# Side-chain requirements for an antibody Fv against DicC

The binding site on DicC, a DNA-binding transcriptional regulator from Enterobacterales, posed a mixed chemical problem: aromatic and aliphatic side chains lay beside arginines and glutamates, so a binder had to cover nonpolar surface while accommodating charge. All structures and binding effects described here were computed, and none was measured.

Target sequence: MKKTEVLAHFSGTSATGKALGISKSTVSLWGEKVPWQYALLISEITGGSLKFSRADYSERFGFLSSTTTAK

Starting Fv: VH: QVQLVQSGAEVKKPGASVKVSCKGSGYNSFFLILHWVRQAPGQRLEWIGEILRVDHEAKYNQKFKGRVTLTVDISASTAYMELSSLRSEDTAVYYCARWQSVQWLSDSYLIWGQGTLVTVSS VL: DVVMTQSPLSLPVTPGEPASISCRSSQSLLDSYGNNQLNWYLQKPGQSPQLLIYGASNRASGVPDRFSGSGSGTDFTLKISRVEAEDVGVYYCMQNLYGKLTFGQGTKVEIK

Predicted starting complex, target first:
Amino acid sequence: MKKTEVLAHFSGTSATGKALGISKSTVSLWGEKVPWQYALLISEITGGSLKFSRADYSERFGFLSSTTTAK
Amino acid sequence: QVQLVQSGAEVKKPGASVKVSCKGSGYNSFFLILHWVRQAPGQRLEWIGEILRVDHEAKYNQKFKGRVTLTVDISASTAYMELSSLRSEDTAVYYCARWQSVQWLSDSYLIWGQGTLVTVSS
Amino acid sequence: DVVMTQSPLSLPVTPGEPASISCRSSQSLLDSYGNNQLNWYLQKPGQSPQLLIYGASNRASGVPDRFSGSGSGTDFTLKISRVEAEDVGVYYCMQNLYGKLTFGQGTKVEIK
């Protein structure tokens, strides 16, 4: 989940902070990718308009495959 | 304010199945992720798996893959862990645990249920 | 998989004295935002685990200030400045950065 898409959805850093119950400075410190905890919350409160993807957070929600996919 | 209340203790024979329930209170903050963890007598805490509210998809510790099923019923605020093909080494206290509500996402920690003792005896 | 190693595994203490528990992770628990994804829990006899410390160093609400956490990356410490009788139980470190929750072996704190 990209920070730029989240800010666009809520119309800025301050509005995003209010929607999540956090300070706008906390939102400003986010990198390009929203933290996975907030990505889960944002997906819930937007009714899926901003989607959570496990693939974006593979270090937390992924697992190592022992086999290479044939393709 | 959020509480997790688990179903009562169960005694099972080897080869049977058990289904443990975990009921949450609180409308909007039941869980975003629900974890299941067990503790055999005198042993460390062992992660069983997690289920996400957003997609109802579960991820399992590979040790339990094929024997454990995690499900959720959002309308009942209840989650379930079913463990099949029970063995004596599955005797443990089983916990559900969730992350804190939306207002405390910066407080990344677990709230635990009271635990459910499952005894598997031959 | 992440391996969490606690030491000591048993810690007999005299009330009023300090205690220190070490937790070492096989992989760095520092996330991409600069936060250490390491929690400390206390499991009192017959109870569920209860949170003491989150993010390596932040005390949970209602936790006495005699509990403190420190460390970063792979090495973490829980300190109790003055142990009280109510502090007995098993202390666990836990990581939540990687694919599954992983716990240390536990440190049993008891009054000698």

Residues were numbered sequentially along each chain, without an antibody numbering scheme. Initially, heavy-chain CDR-H1 covered target Trp36, Leu40 and Leu41, while CDR-H2 formed salt bridges with target Glu44, Arg54 and Arg60. Each step was compared with the parent sequence, the best design up to that point.

## 1. Heavy-chain E50F

The E50F variant ranked worse than the starting Fv. Heavy-chain Glu50, in CDR-H2, had formed a salt bridge with target Arg60, which phenylalanine cannot do. The variant could not be placed reliably, so loss of that pair remained an inferred cause.

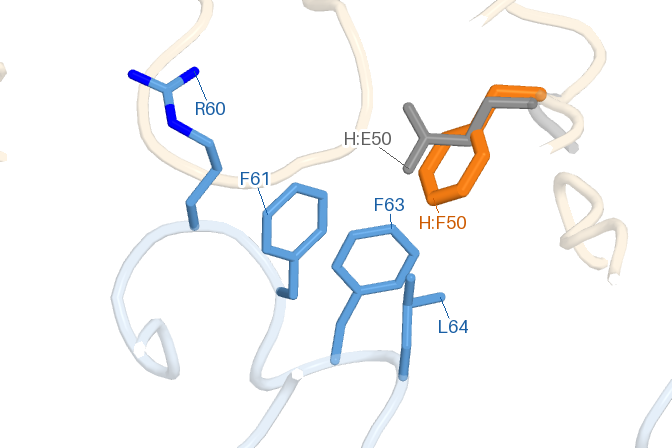
Heavy-chain E50F is shown near target Arg60 and Phe63, with the old side chain gray, the new one orange and target residues blue. These views use one predicted model apiece and draw its polar contacts as dashes; the text counts only contacts that most of the models share.

## 2. Heavy-chain W104E

W104E, in CDR-H3, was predicted to boost binding and was carried forward. Heavy-chain Trp104 had made no consistent contact, whereas glutamate grazed target Gly21, Ile22, Thr26 and Tyr38. Heavy-chain Val54 also gained packing against target Phe52. A smaller, polar side chain may have suited this partly polar edge better than an unengaged indole.

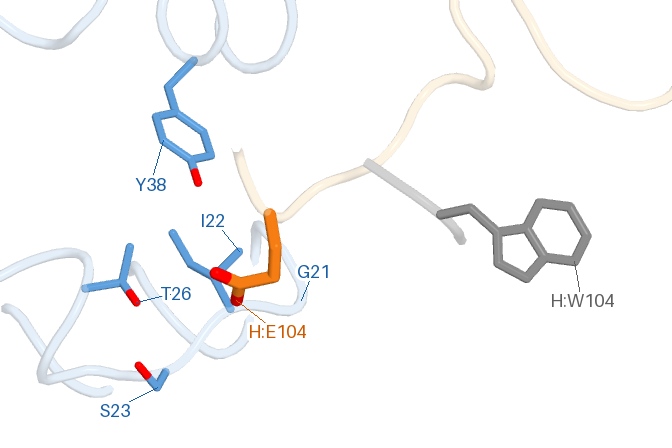
Heavy-chain W104E is shown near target Gly21, Ile22, Thr26 and Tyr38, with the earlier binder overlaid on the variant's pose.

## 3. Heavy-chain K59F

With K59F, the Fv was predicted to bind more weakly. Heavy-chain Lys59 had rested against target Phe63, close to the like charge of Arg60; phenylalanine instead met target Arg54, Phe61 and Leu64. Backbone hydrogen bonds formed nearby, but heavy-chain Asp55 and Glu57 lost their bonds to target Arg54, and heavy-chain Leu52 left target Phe61. These losses probably outweighed the gains.

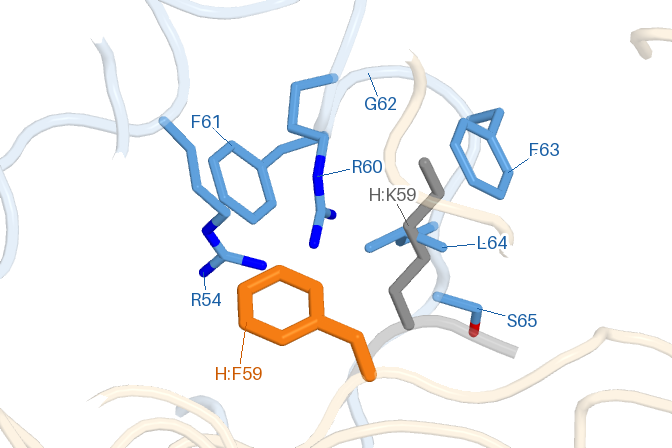
Heavy-chain K59F is shown with target Arg54, Arg60, Phe61, Phe63 and Leu64.

## 4. Heavy-chain V54H

V54H, in CDR-H2, ranked lower than the parent sequence. Histidine kept valine's contact with target Phe52 and added a hydrogen bond to target Ser43, so the contacts alone did not explain the decline. Desolvating the polar ring may have cost more than the bond returned.

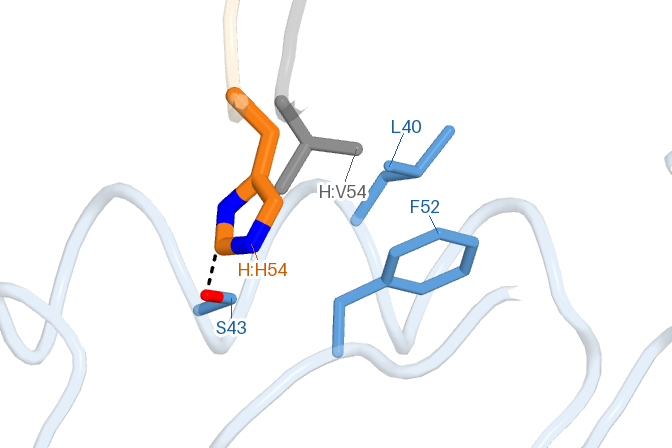
Heavy-chain V54H appears beside target Leu40, Ser43 and Phe52.

## 5. Heavy-chain I33W and L52V

Together, I33W and L52V were predicted to destabilize the complex. Heavy-chain Ile33 had packed against target Trp36 and Leu40, and heavy-chain Leu52 against target Leu40, Phe52 and Phe61. No dependable structure emerged for the variant. Resizing both side chains may have spoiled the hydrophobic fit, but their effects were not separated here.

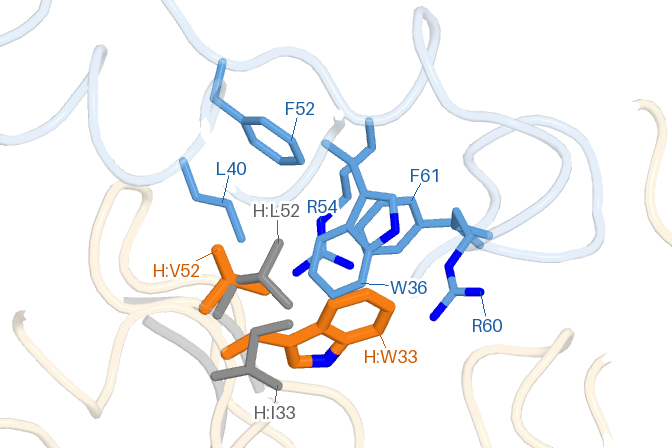
Heavy-chain I33W and L52V are drawn with target Trp36, Leu40, Phe52 and Phe61.

## 6. Heavy-chain V54N

The V54N mutation was predicted to diminish binding. Where valine had packed against target Phe52, asparagine only brushed that ring and target Leu40 and Glu44. A new backbone hydrogen bond between light-chain Gly99 and target Arg60 did not compensate. Alongside V54H, this suggested a preference for a nonpolar residue here.

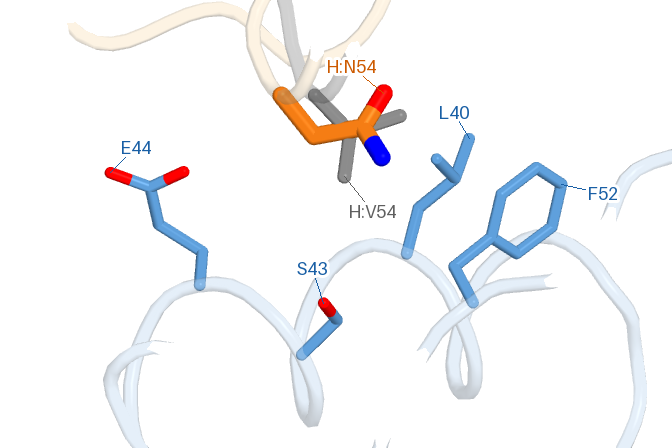
Heavy-chain V54N is shown with target Leu40, Glu44 and Phe52.

## 7. Heavy-chain H56D

H56D ranked about level with the parent sequence and was not retained. Heavy-chain His56 had lain against target Lys71 and hydrogen-bonded to its backbone, while aspartate found no lasting partner. Elsewhere, some packing was lost and heavy-chain Glu104 gained a hydrogen bond to the backbone of target Ser23. The contact with the target's terminal residue apparently contributed little.

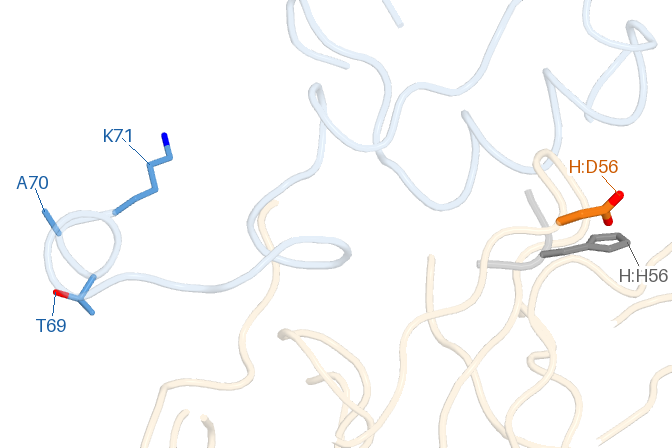
Heavy-chain H56D appears near target Thr69, Ala70 and Lys71.

## 8. Heavy-chain E57F

E57F left predicted binding essentially unchanged, and the parent sequence stood. Heavy-chain Glu57 had made a backbone hydrogen bond with target Arg54; phenylalanine replaced it with packing against target Arg54, Phe61 and Ser65. Heavy-chain Leu32 gained contact with target Glu44, while heavy-chain Lys59 left target Phe63. The exchanges appeared to cancel.

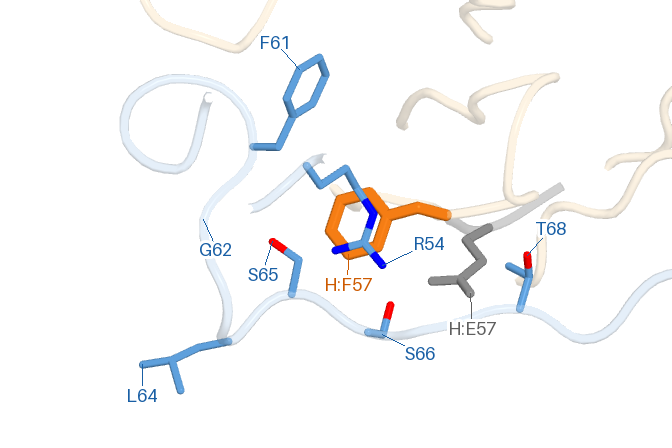
Heavy-chain E57F is drawn with target Arg54, Phe61 and Ser65.

## 9. Heavy-chain D55S

The D55S variant was predicted to bind far more weakly. Heavy-chain Asp55, in CDR-H2, had formed a salt bridge with target Arg54, and with serine the Fv had no trustworthy placement. A short, neutral hydroxyl was probably a poor substitute for a carboxylate facing arginine.

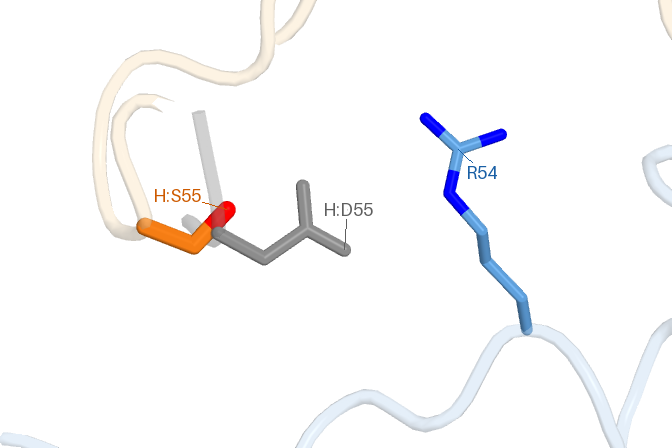
Heavy-chain D55S is shown beside target Arg54.

## 10. Heavy-chain H56G and E104L

The combination of H56G and E104L ranked about the same as the parent sequence and was not kept. Glycine gave up histidine's contacts with target Lys71, and leucine lost glutamate's light contacts around target Thr26. Neither new residue engaged the target consistently, and the binding pose moved. The original contacts therefore seemed dispensable in this setting, although opposing effects could not be excluded.

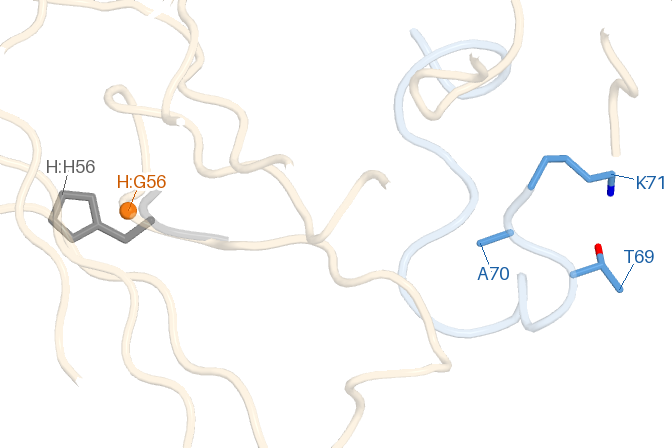
Heavy-chain H56G appears with target Thr69, Ala70 and Lys71.

## 11. Heavy-chain E57R

E57R made no clear difference to predicted binding, so glutamate stayed. Arginine preserved the backbone hydrogen bond with target Arg54. Tolerance of a charge reversal suggested that charge mattered little at this CDR-H2 position.

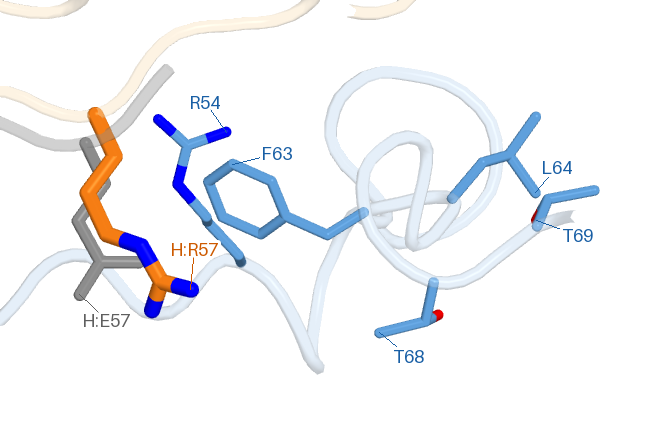
Heavy-chain E57R is shown near target Arg54, Phe63 and Leu64.

## 12. Heavy-chain I33W

On its own, I33W in CDR-H1 ranked worse. Isoleucine had contacted target Trp36 and Leu40, whereas tryptophan met Trp36 and Phe61 in a displaced pose. CDR-H3 gained contacts with target Trp36 and Gln37, but the salt bridge from heavy-chain Glu50 to target Arg60 was among the losses. The bulky ring plausibly pushed the interface out of register.

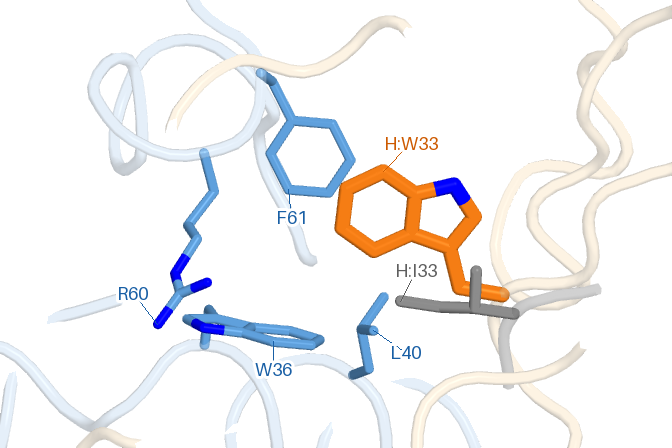
Heavy-chain I33W is drawn with target Trp36, Leu40, Arg60 and Phe61.

## 13. Heavy-chain L52F and D55I

Pairing L52F with D55I was predicted to diminish binding. At heavy-chain position 52, phenylalanine kept leucine's contacts with target Phe52 and Phe61 but lost Leu40. Heavy-chain Ile55 lay against target Phe52 and Arg54 in place of aspartate's salt bridge, and heavy-chain Glu50 also lost its bridge to target Arg60. Nonpolar contact apparently could not replace these ion pairs, though neither mutation was isolated.

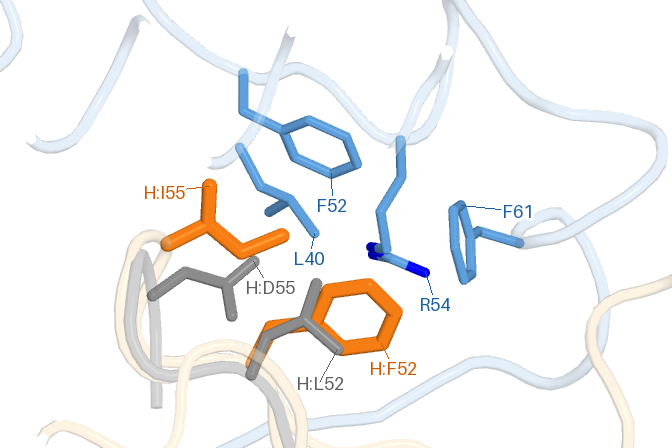
Heavy-chain L52F and D55I appear with target Leu40, Phe52, Arg54 and Phe61.

## 14. Heavy-chain S106L and light-chain K100P

With heavy-chain S106L and light-chain K100P, the Fv was predicted to bind far more tightly, and both entered the parent sequence. Neither original residue had held a stable contact. Leucine in CDR-H3 now packed against target Pro35 and Tyr38, and proline in CDR-L3 against target Phe63, which heavy-chain Glu50 also reached. Added hydrophobic burial was a likely cause, but each mutation's share was unknown.

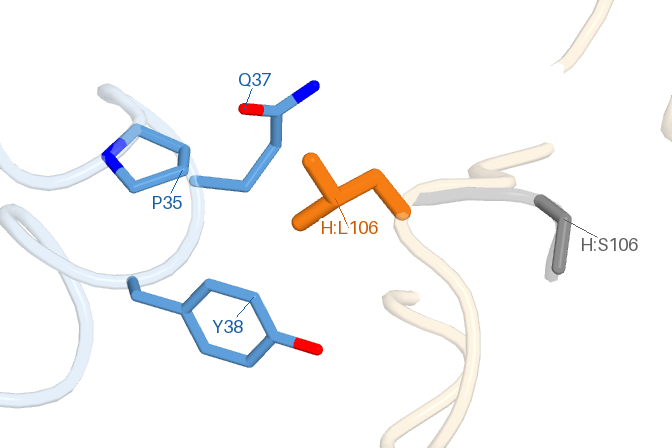
Heavy-chain S106L is shown near target Pro35, Gln37 and Tyr38, with the earlier binder overlaid on the variant's pose.

## 15. Heavy-chain E50R

E50R was predicted to destabilize the complex severely. Heavy-chain Glu50 had paired with target Arg60 and rested against target Phe63; the variant's binding geometry was uncertain. Arginine presumably turned attraction into repulsion, which together with E50F pointed to a need for negative charge here.

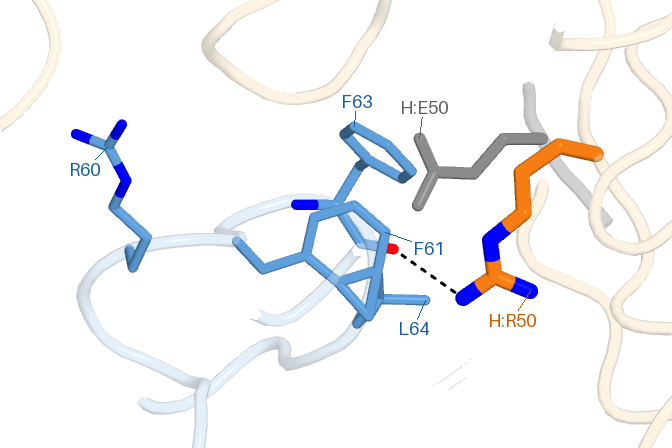
Heavy-chain E50R is drawn near target Arg60 and Phe63.

## 16. Heavy-chain E57D

The E57D variant ranked lower. Aspartate retained both glutamate's charge and the backbone hydrogen bond with target Arg54. The contacts did not explain why shortening this side chain carried a penalty when phenylalanine and arginine had been tolerated in an earlier parent sequence.

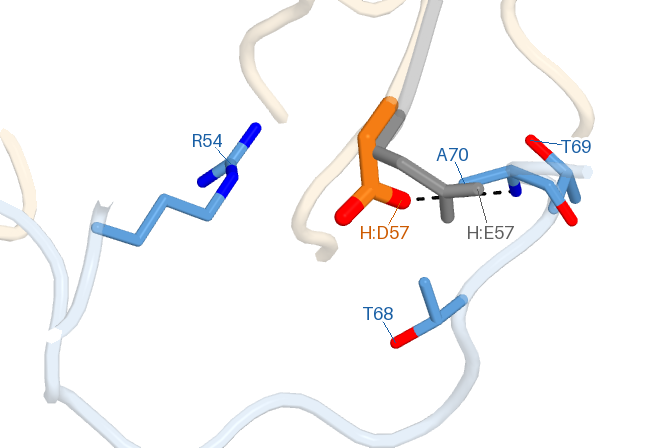
Heavy-chain E57D appears beside target Arg54, Thr68, Thr69 and Ala70.

## 17. Heavy-chain S101L

S101L, in CDR-H3, was predicted to stabilize the complex and was retained. Serine had made no persistent contact, whereas leucine reached target Gln37 and Tyr38. Heavy-chain Leu32 gained packing against target Glu44, and heavy-chain Val54 left target Leu40. The longer side chain probably extended the nonpolar patch formed by heavy-chain Leu106.

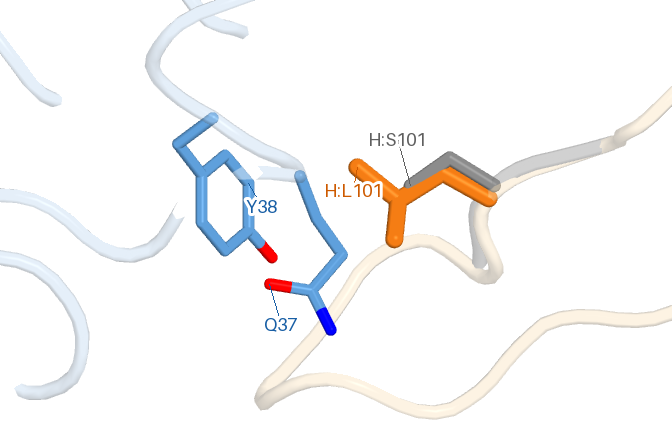
Heavy-chain S101L is shown with target Gln37 and Tyr38.

## Final design and site preferences

The best design carried heavy-chain S101L, W104E and S106L with light-chain K100P. It ranked far higher than the starting Fv, and its interface was modelled with confidence.

Final Fv: VH: QVQLVQSGAEVKKPGASVKVSCKGSGYNSFFLILHWVRQAPGQRLEWIGEILRVDHEAKYNQKFKGRVTLTVDISASTAYMELSSLRSEDTAVYYCARWQLVQELLDSYLIWGQGTLVTVSS VL: DVVMTQSPLSLPVTPGEPASISCRSSQSLLDSYGNNQLNWYLQKPGQSPQLLIYGASNRASGVPDRFSGSGSGTDFTLKISRVEAEDVGVYYCMQNLYGPLTFGQGTKVEIK

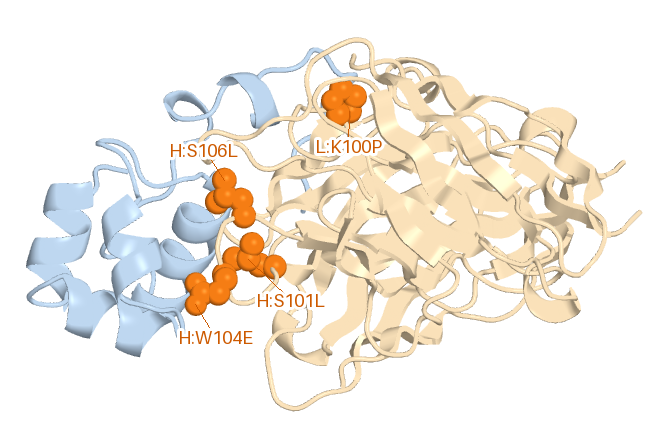
The whole final complex is shown with the target pale blue, the binder pale orange and side chains that differ from the start as orange spheres.

The predictions favored carboxylates at heavy-chain positions 50 and 55, facing target Arg60 and Arg54. Beside them, they favored the aliphatic heavy-chain residues Ile33, Leu52 and Val54 against target Trp36, Leu40, Phe52 and Phe61, although Leu52 was never varied alone.

They also favored nonpolar side chains at previously unengaged loop positions: heavy-chain Leu101 against target Gln37 and Tyr38 and, as a pair, heavy-chain Leu106 and light-chain Pro100 against target Pro35, Tyr38 and Phe63. Glutamate was preferred to tryptophan at heavy-chain position 104, where it ultimately hydrogen-bonded to target Ser23 and Thr26. Heavy-chain positions 56 and 57 were more permissive, apart from aspartate at 57.

The heavy-chain changes to avoid, on these predictions, were tryptophan at 33, polar residues at 54, phenylalanine at 59 and, above all, removal of the acid at 50 or 55.